The starting design was an antibody Fv modelled against a PIN family toxin, the toxin component of a toxin-antitoxin system from Bifidobacterium canis. It sat across a surface formed by helices, a strand and adjoining loops. All structures and binding effects reported here were predicted by computation, and none was measured.

Target sequence: MRVMLDTNVLLSALIFHSATLTRTIEFASSRGNRLLLSTYVIDEAREVVSRKWPTRLPALDDLFQELDFETINTPITMDTTLFEIRDPMDYPVLYSAIIGSADILSRETRIF

Starting design: VH: EVQLVESGGGLVQPGGSLRLSCAASGFAFSLNRMSWVRQAPGKGLEWVATISSDGSSTYYLDSVKGRFTISRDSSKNTLYLQMNSLRAEDTAVYYCAPNKPIGIKYWGQGTLVTVSS VL: DIQMTQSPSSLSASVGDRVTITCKASQNIDRFVAWYQQKPGKAPKTLIYLAKYLYTGVPSRFSGSGSGTDFTLTISSLQPEDFATYFCLQSSRNSWTFGQGTKVEIK

Structure prediction before any mutation:
């Protein structure tokens, strides 16, 4: 299975020490599963951490180096006609999951 | 702290063989793809080979394919490069590195391989 | 295979100068570019990942930009410790390609 992470999963682990990321990693390390990370999520995580928790930015960079993930490029211009979604703020996340062929989107409640 | 220590370099004649090792510590070795990158004296950097975190996939520079074999032992946190049928153009400093699609942060110190008569 | 054409191959500059180095990829590599600094006898040091993000400890005078095929490393005000060779790396494929390098020398 191909498991895409959202920003809240990363931030929960980095800032609030949530176990969601650890459990997702354990799942992905079994039976041919893969972690996916979009450039949209990388950009959002860096923006939020640099603004709200700037002293944690080195730890975020280390996290990107320690995780074994496949990176999915999120285009600057997205085809907004491919699907409909209730919350427009979720479009880049779901668009990236679709173009990356994700089977699962691992999400957490917004914490920022 | 991350440490990457390459070893096994030396002087060898053309057609000879060497086995390079990279001892890794300070990061989750078994979760990382690992690469060998080389630099001929006074020249630029050249990627040589990559092995996936579980060892199931390997990728090689065309000029070394069939001569070099990348492997890993996660129980020893060690990366290997078996180099056979060595040629003068393989003369370089060889670095190991964990790699990501976003690039390399950590580099070893390198080990020198000299292939000459 | 993806070629990375780095330019210039060398340049001479004075302390305080703005320095610009470019890499051009032979095909689209999105933002999968990293930049490295190397001083003689030393392993490369990572400056920038994903075309634009500085690693911690890298001075803010360094910046990166670009996507697709054209990428730029800029040093806004050159310092004495910045005289080195700089490399780009594409990492968008399973096989990786470095640019040929740019040597930045004292004028």
């Amino acid at each position: 299975m191909r498991v895409m992470l959202d920003t809240n999963v990363l931030l929960s682990a980095l800032i609030f020490h949530s176990a969601t990321l650890t459990r997702t990693i354990e799942f992905a390390s079994s039976r041919g599963n893969r972690l996916l990370l979009s450039t949209y999520v990388i950009d959002e995580a860096r923006e939020v951490v640099s603004r709200k928790w700037p002293t944690r930015l080195p730890a975020l960079d280390d996290l990107f180096q320690e995780l074994d993930f496949e990176t999915i490029n999120t285009p600057i211009t997205m085809d907004t006609t491919l699907f409909e979604i209730r919350d427009p703020m979720d479009y880049p996340v779901l668009y990236s999951a679709i173009i990356g062929s994700a089977d699962i989107l691992s999400r957490e409640t917004r914490i920022f | 702290e991350v440490q990457l220590v390459e070893s096994g370099g030396g002087l060898v004649q053309p057609g000879g063989s060497l086995r390079l090792s990279c001892a890794a510590s300070g990061f989750a070795f078994s979760l990382n793809r690992m690469s060998w990158v080389r630099q001929a004296p006074g020249k630029g950097l050249e990627w040589v080979a990559t092995i996936s975190s579980d060892g199931s996939s390997t990728y090689y520079l065309d000029s070394v394919k069939g001569r070099f074999t990348i492997s890993r032992d996660s129980s020893k946190n060690t990366l290997y490069l078996q180099m056979n049928s060595l040629r003068a153009e393989d003369t370089a400093v060889y670095y190991c590195a964990p790699n990501k699609p976003i690039g390399i942060k950590y580099w070893g110190q390198g080990t020198l391989v000299t292939v000459s008569s | 295979d993806i070629q990375m054409t780095q330019s210039p191959s060398s340049l001479s500059a004075s302390v305080g100068d703005r320095v610009t180095i470019t890499c051009k990829a032979s095909q689209n590599i999105d933002r999968f570019v990293a930049w490295y600094q190397q001083k003689p006898g030393k392993a490369p040091k990572t400056l920038i990942y994903l075309a634009k993000y500085l690693y911690t400890g890298v001075p803010s005078r360094f910046s990166g930009s670009g996507s697709g095929t054209d990428f730029t490393l800029t040093i806004s005000s050159l310092q004495p410790e910045d005289f080195a060779t700089y490399f780009c790396l594409q990492s968008s494929r399973n096989s990786w390609t470095f640019g040929q390098g740019t040597k930045v020398e004292i004028k």

Residues are numbered sequentially along each chain, with HC and LC marking the binder's heavy and light chains. The third HC loop lay over the target from Asp62 to Thr71, where HC Lys100 hydrogen-bonded to the backbone of target Gln65 and Leu67. The first LC loop met target Thr39, Asp43, Thr71 and Asn73. The second LC loop and the framework residue LC Tyr49 covered the helices bearing target Ile42, Arg46, Asp61 and Phe64. Each variant was built on and compared with the best design so far, called the template.

LC Thr56→Ile replaced a second-loop residue that rested against target Pro58. The substitution appeared to hurt predicted binding severely and was discarded. No reliable pose emerged, so the cause could only be inferred: a larger, wholly nonpolar side chain may have been unsuitable so near target Asp61.

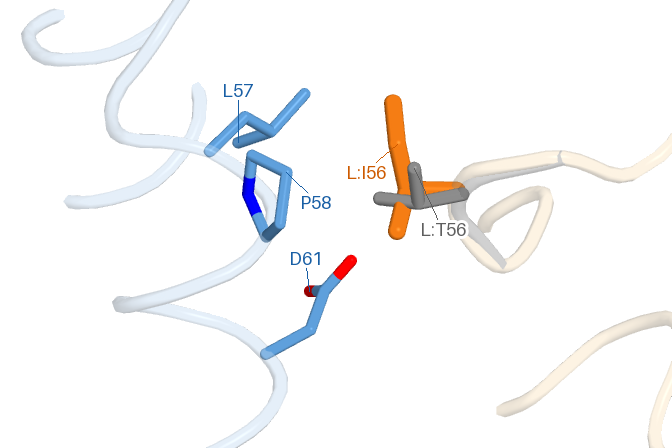
LC Thr56→Ile beside target Leu57, Pro58 and Asp61, with the old side chain in gray, the new one in orange and target residues in blue. Throughout, dashed lines are the polar contacts of just the one model drawn; the discussion ignores those that don't recur across predictions.

HC Ser53→Gln + HC Ile102→Tyr changed a second-loop serine that grazed target Asp68 and a third-loop isoleucine that packed against target Phe64. Modelling indicated greatly impaired binding, and the template stood. The variant could not be placed with confidence. Tyrosine may have crowded the hydrophobic contact, but the effects of the two substitutions were not separated.

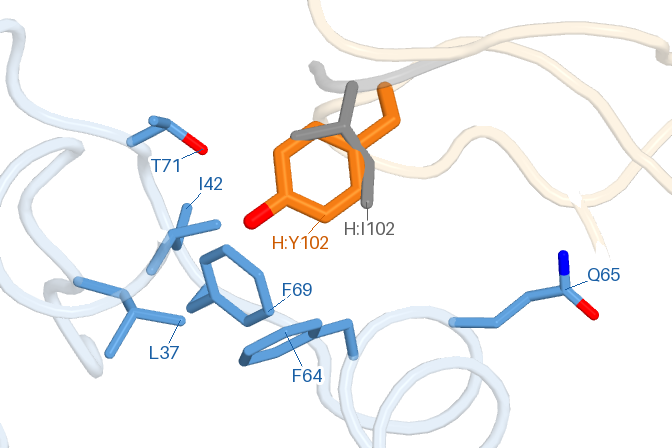
HC Ile102→Tyr among target Leu37, Ile42, Phe64, Gln65, Phe69 and Thr71.

LC Phe32→Ile removed a first-loop ring that lay against target Thr39, Thr71 and Asn73. Relative to the template, the variant was predicted to bind far worse, and it was dropped. Its position on the target was uncertain. A shorter, branched side chain probably could not span these residues as the flat ring had.

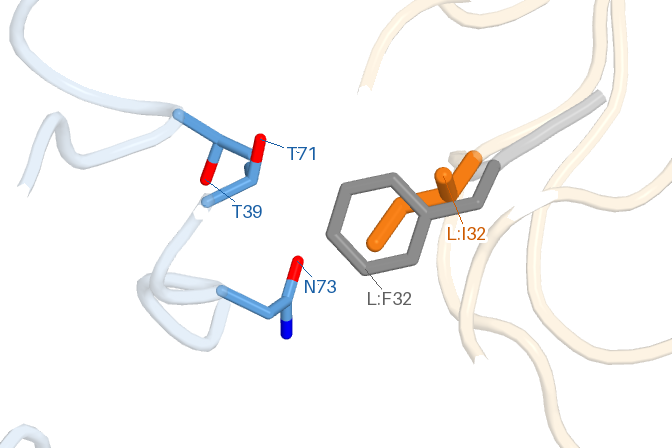
LC Phe32→Ile with target Thr39, Thr71 and Asn73.

LC Arg31→Lys altered the neighbouring residue, which formed a salt bridge with target Asp43. With this substitution, computed affinity fell sharply, so arginine was retained. No dependable arrangement of the complex was obtained. Since lysine preserved the positive charge, the reach and hydrogen-bonding geometry of arginine's guanidinium group probably mattered too.

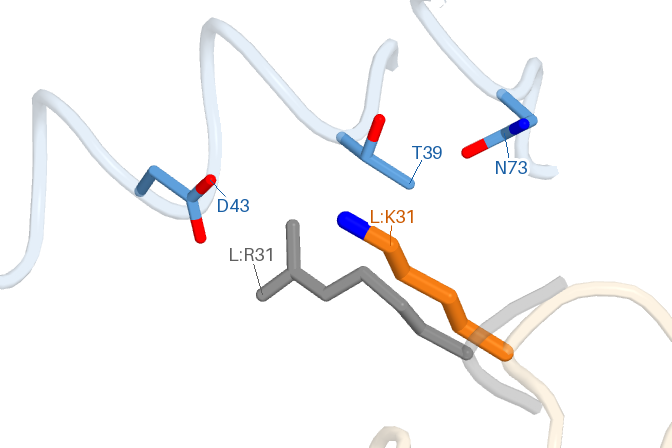
LC Arg31→Lys with target Thr39, Asp43 and Asn73.

HC Ala28→Ser + HC Asn32→Leu modified the first HC loop, where the alanine had no steady target contact and the asparagine only brushed target Gln65 and Glu66. The pair was predicted to strengthen binding and became the template. HC Ser28 likewise made no steady contact, whereas HC Leu32 packed against target Glu66 and Asp68, and HC Lys100 gained a hydrogen bond to the backbone of target Phe64. Leucine can lie along the carbon portions of acidic side chains, which may explain the gain, although neither substitution was tested alone.

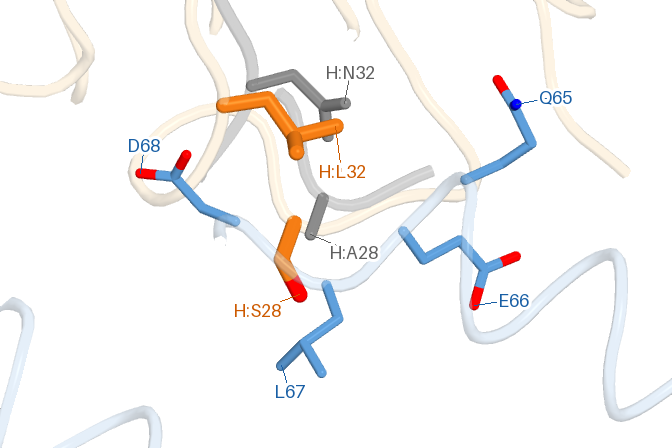
HC Ala28→Ser + HC Asn32→Leu with target Gln65, Glu66, Leu67 and Asp68.

HC Pro101→Arg replaced a third-loop proline that, in this template, made only glancing contact with target Phe69 and Thr71. The calculation indicated improved binding, and the substitution was carried forward. Arginine packed against target Thr71 and hydrogen-bonded to its backbone. Hydrogen bonds were lost from the backbones of HC Gly103 and HC Lys105 to target Gln65, and from LC Tyr49 to target Arg46. Engaging the target strand with a hydrogen-bond donor, which proline lacks, apparently outweighed those losses.

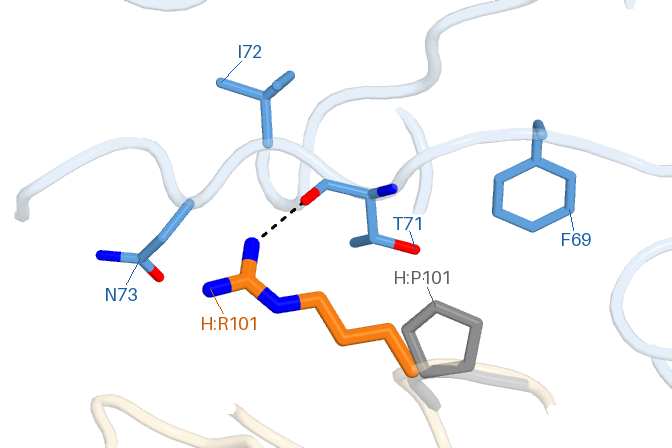
HC Pro101→Arg beside target Phe69, Thr71, Ile72 and Asn73.

LC Tyr55→Leu exchanged a second-loop tyrosine that contacted target Asp61 and Gln65 and hydrogen-bonded to the latter. Predicted binding was about the same as for the template, which was kept. Leucine touched only target Asp61, while the bonds from the HC Lys105 backbone to target Gln65 and from LC Tyr49 to target Arg46 returned. These may have compensated, or the tyrosine's hold on target Gln65 may have contributed little.

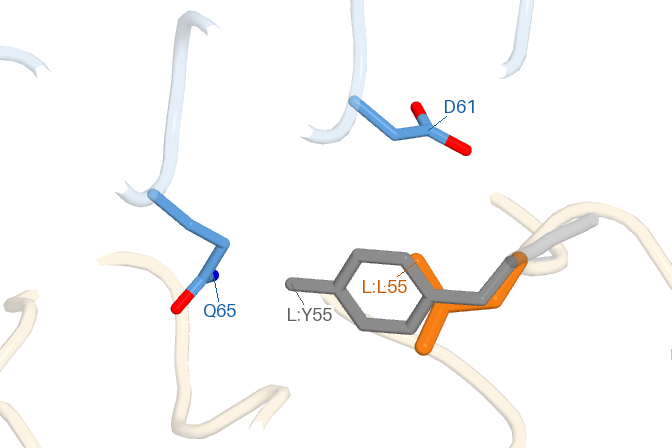
LC Tyr55→Leu with target Asp61 and Gln65.

LC Tyr53→Arg changed another second-loop tyrosine, which hydrogen-bonded to target Asp43 and lay against both it and target Arg46. Modelled affinity dropped steeply, and the variant was set aside. No trustworthy pose was found. Although arginine could in principle pair with the aspartate, it sacrificed the ring and may have been repelled by target Arg46.

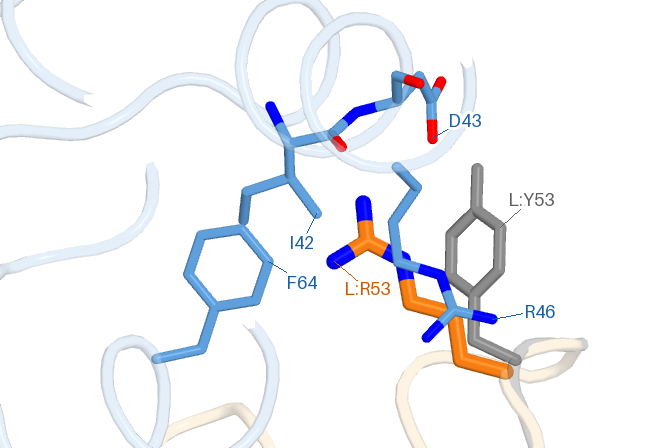
LC Tyr53→Arg, overlaid on the template's pose, with target Ile42, Asp43, Arg46 and Phe64.

LC Tyr53→Gln put a neutral amide in place of the same ring against target Asp43 and Arg46. It was expected to weaken binding greatly, and tyrosine stayed. The complex again had no well-defined arrangement. Charge repulsion could not explain both results, which suggested that the site depended on aromatic packing along the helix, perhaps together with a well-placed hydroxyl.

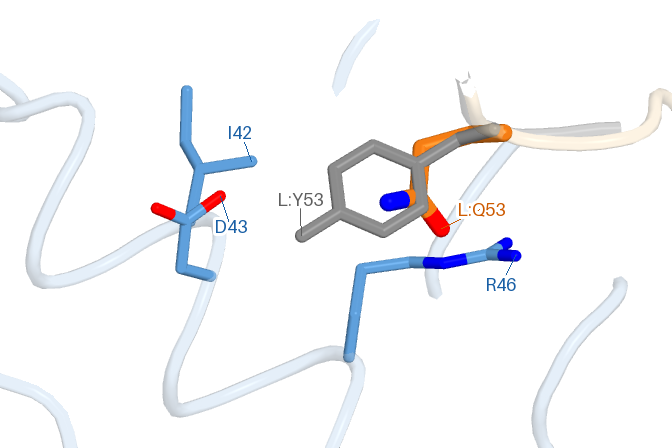
LC Tyr53→Gln, overlaid on the template's pose, with target Ile42, Asp43 and Arg46.

HC Lys105→Ile + LC Phe32→Gly removed a third-loop lysine, which formed a salt bridge with target Asp62 and touched target Gln65, along with the ring covering target Thr39, Thr71 and Asn73. The combination seemed to hurt predicted binding badly and was not adopted. New contacts could not be assigned reliably. Loss of the ring was a plausible cause given the earlier LC Phe32→Ile result, but this variant isolated neither substitution.

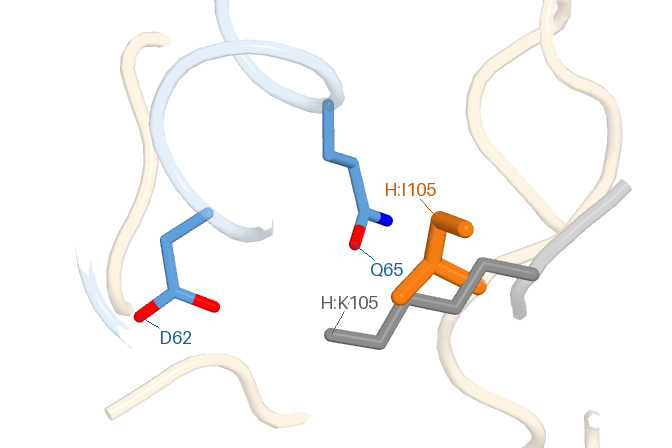
HC Lys105→Ile with target Asp62 and Gln65.

LC Leu50→Tyr enlarged a second-loop residue seated against target Thr39 and Ile42. Modelling returned strongly impaired binding, leaving the template unchanged. Tyrosine kept the contact with target Thr39 but lost target Ile42, and HC Ile102 came away from target Phe64, although the LC Leu54 backbone gained a hydrogen bond to target Arg46. The bulky ring probably fitted the leucine's site poorly and shifted the surrounding interface.

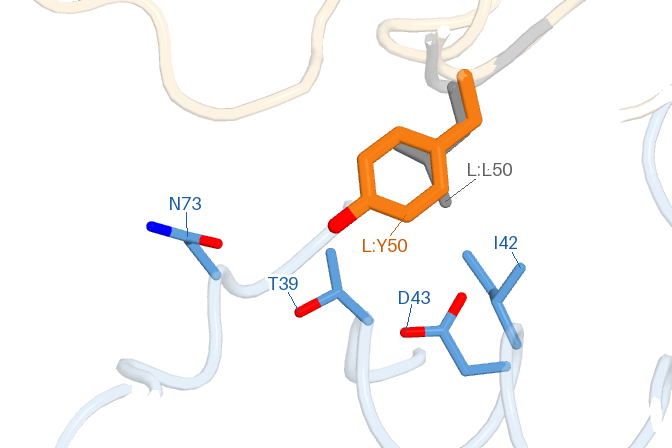
LC Leu50→Tyr with target Thr39, Ile42, Asp43 and Asn73.

LC Leu50→Phe replaced the same leucine on target Thr39 and Ile42 with a ring lacking the hydroxyl. Compared with the template, it was predicted to bind worse, though less drastically than the tyrosine variant, and it was rejected. Contact with target Ile42 was again lost, even as the HC Gly103 and HC Lys105 backbones regained their bonds to target Gln65 and LC Tyr49 its bond to target Arg46. Leucine's branched shape thus appeared to matter beyond its hydrophobicity.

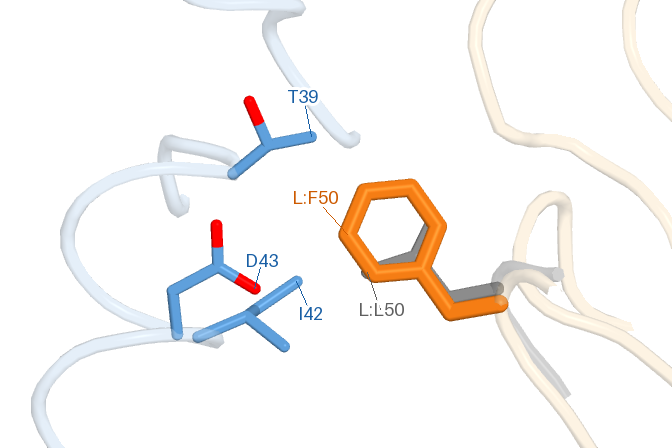
LC Leu50→Phe with target Thr39, Ile42 and Asp43.

HC Leu31→Gln altered a first-loop residue that skimmed target Ser29 and Asp68. Computed affinity was essentially preserved, and the template was not replaced. Glutamine retained only a faint contact with target Asp68, consistent with a peripheral position where neither side chain contributed much.

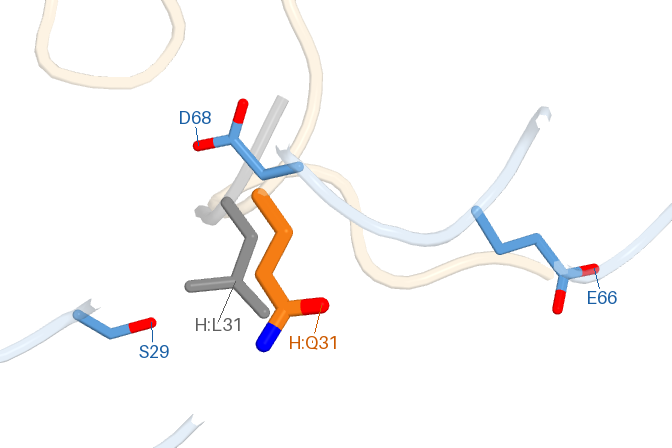
HC Leu31→Gln with target Ser29, Glu66 and Asp68.

HC Lys105→Leu changed only the lysine that paired with target Asp62 and lay against target Gln65. The prediction was for stronger binding, and this variant became the template. Leucine gave up the salt bridge and packed against target Phe64 and Gln65. Elsewhere, HC Val2 met target Gln65, HC Phe27 met target Glu66 and LC Tyr49 recovered its bond to target Arg46, while LC Tyr55 stopped packing against target Gln65. Covering the target's phenylalanine, with closer HC packing nearby, was probably worth more than an ion pair competing with water.

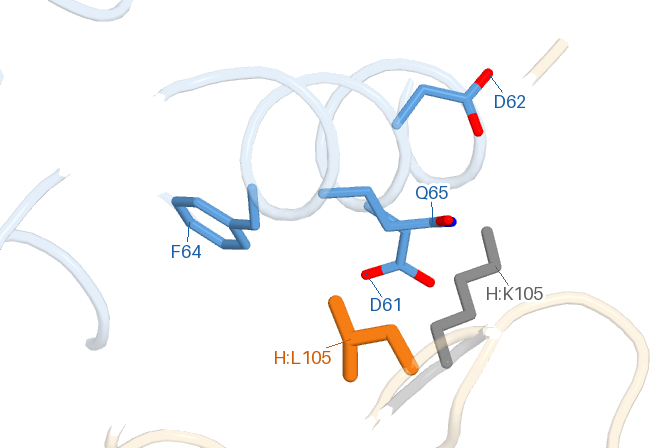
HC Lys105→Leu with target Asp61, Asp62, Phe64 and Gln65.

LC Thr56→Ser trimmed a residue that now touched target Pro58 and hydrogen-bonded to target Asp61 through both backbone and side chain. It seemed to matter little for predicted binding, and threonine was kept. Serine retained the proline contact and the backbone bond, but the side-chain bond was absent, as was the packing of HC Ile102 against target Phe64. Taken with the isoleucine result, this suggested that being small and polar was the main requirement here.

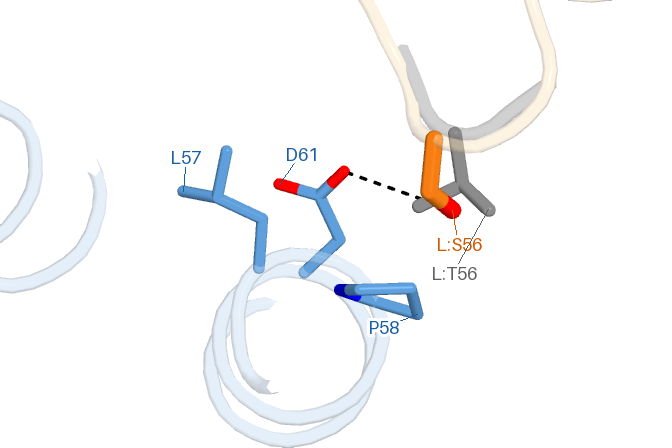
LC Thr56→Ser with target Leu57, Pro58 and Asp61.

LC Phe32→Tyr added a hydroxyl to the ring lying on target Thr39, Thr71 and Asn73. Predicted affinity declined sharply, and phenylalanine remained. Tyrosine hydrogen-bonded to the backbone of target Thr71 and Asn73 but packed only against the former, and LC Asp30 lost its bond to target Asn73. Satisfying the hydroxyl probably displaced the ring, at a cost the new bonds did not repay.

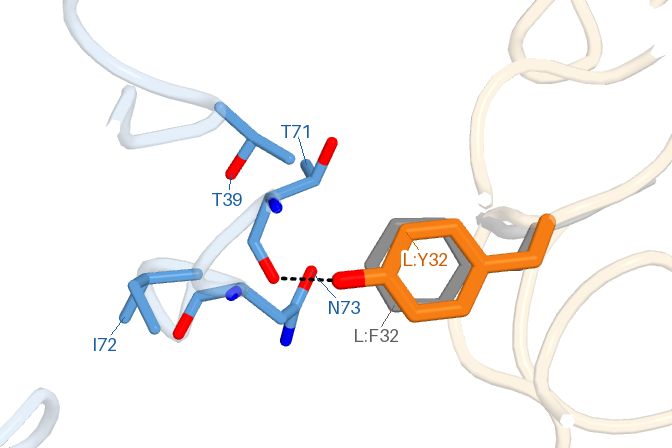
LC Phe32→Tyr with target Thr39, Thr71, Ile72 and Asn73.

The best design overall carried HC Ala28→Ser + HC Asn32→Leu + HC Pro101→Arg + HC Lys105→Leu, with the LC unchanged. It was predicted to bind far better than the starting design, and its interface was modelled with confidence.

Final design: VH: EVQLVESGGGLVQPGGSLRLSCAASGFSFSLLRMSWVRQAPGKGLEWVATISSDGSSTYYLDSVKGRFTISRDSSKNTLYLQMNSLRAEDTAVYYCAPNKRIGILYWGQGTLVTVSS VL: DIQMTQSPSSLSASVGDRVTITCKASQNIDRFVAWYQQKPGKAPKTLIYLAKYLYTGVPSRFSGSGSGTDFTLTISSLQPEDFATYFCLQSSRNSWTFGQGTKVEIK

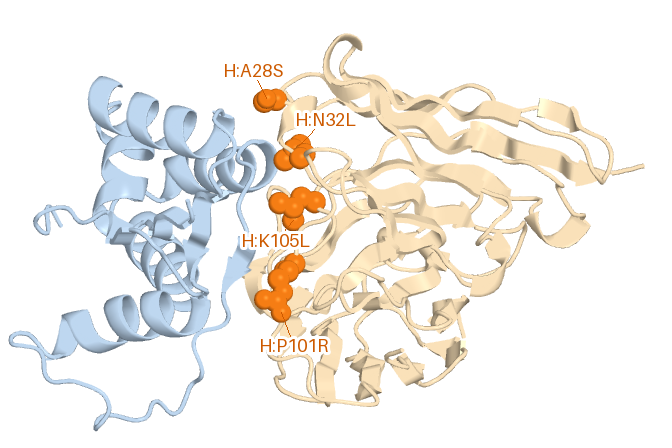
The whole final complex, with the target in pale blue, the binder in pale orange and the side chains that differ from the start as orange spheres.

Against this target, the predictions favored keeping a closely fitted LC patch: LC Arg31 paired with target Asp43, LC Phe32 spread over target Thr39, Thr71 and Asn73, LC Leu50 reaching target Ile42, and LC Tyr53 lying along target Asp43 and Arg46. On the other chain they favored a long hydrogen-bond donor, HC Arg101, at the backbone of target Thr71 and an aliphatic side chain, HC Leu105, on target Phe64 and Gln65. HC Leu32 beside target Asp68 was also favored, though tested only together with HC Ser28. HC Lys100, HC Ile102, LC Asp30 and LC Tyr49 supplied further contacts whose individual worth was not tested.

The predictions left some latitude, tolerating glutamine for HC Leu31, leucine for LC Tyr55 and serine for LC Thr56. They disfavored a larger nonpolar residue in place of LC Thr56, lysine for LC Arg31, aromatic rings for LC Leu50, removal of the ring at LC Phe32 or LC Tyr53, and a hydroxyl on LC Phe32. Within the LC patch, extra hydrogen bonds did not make up for lost packing in the modelled complexes.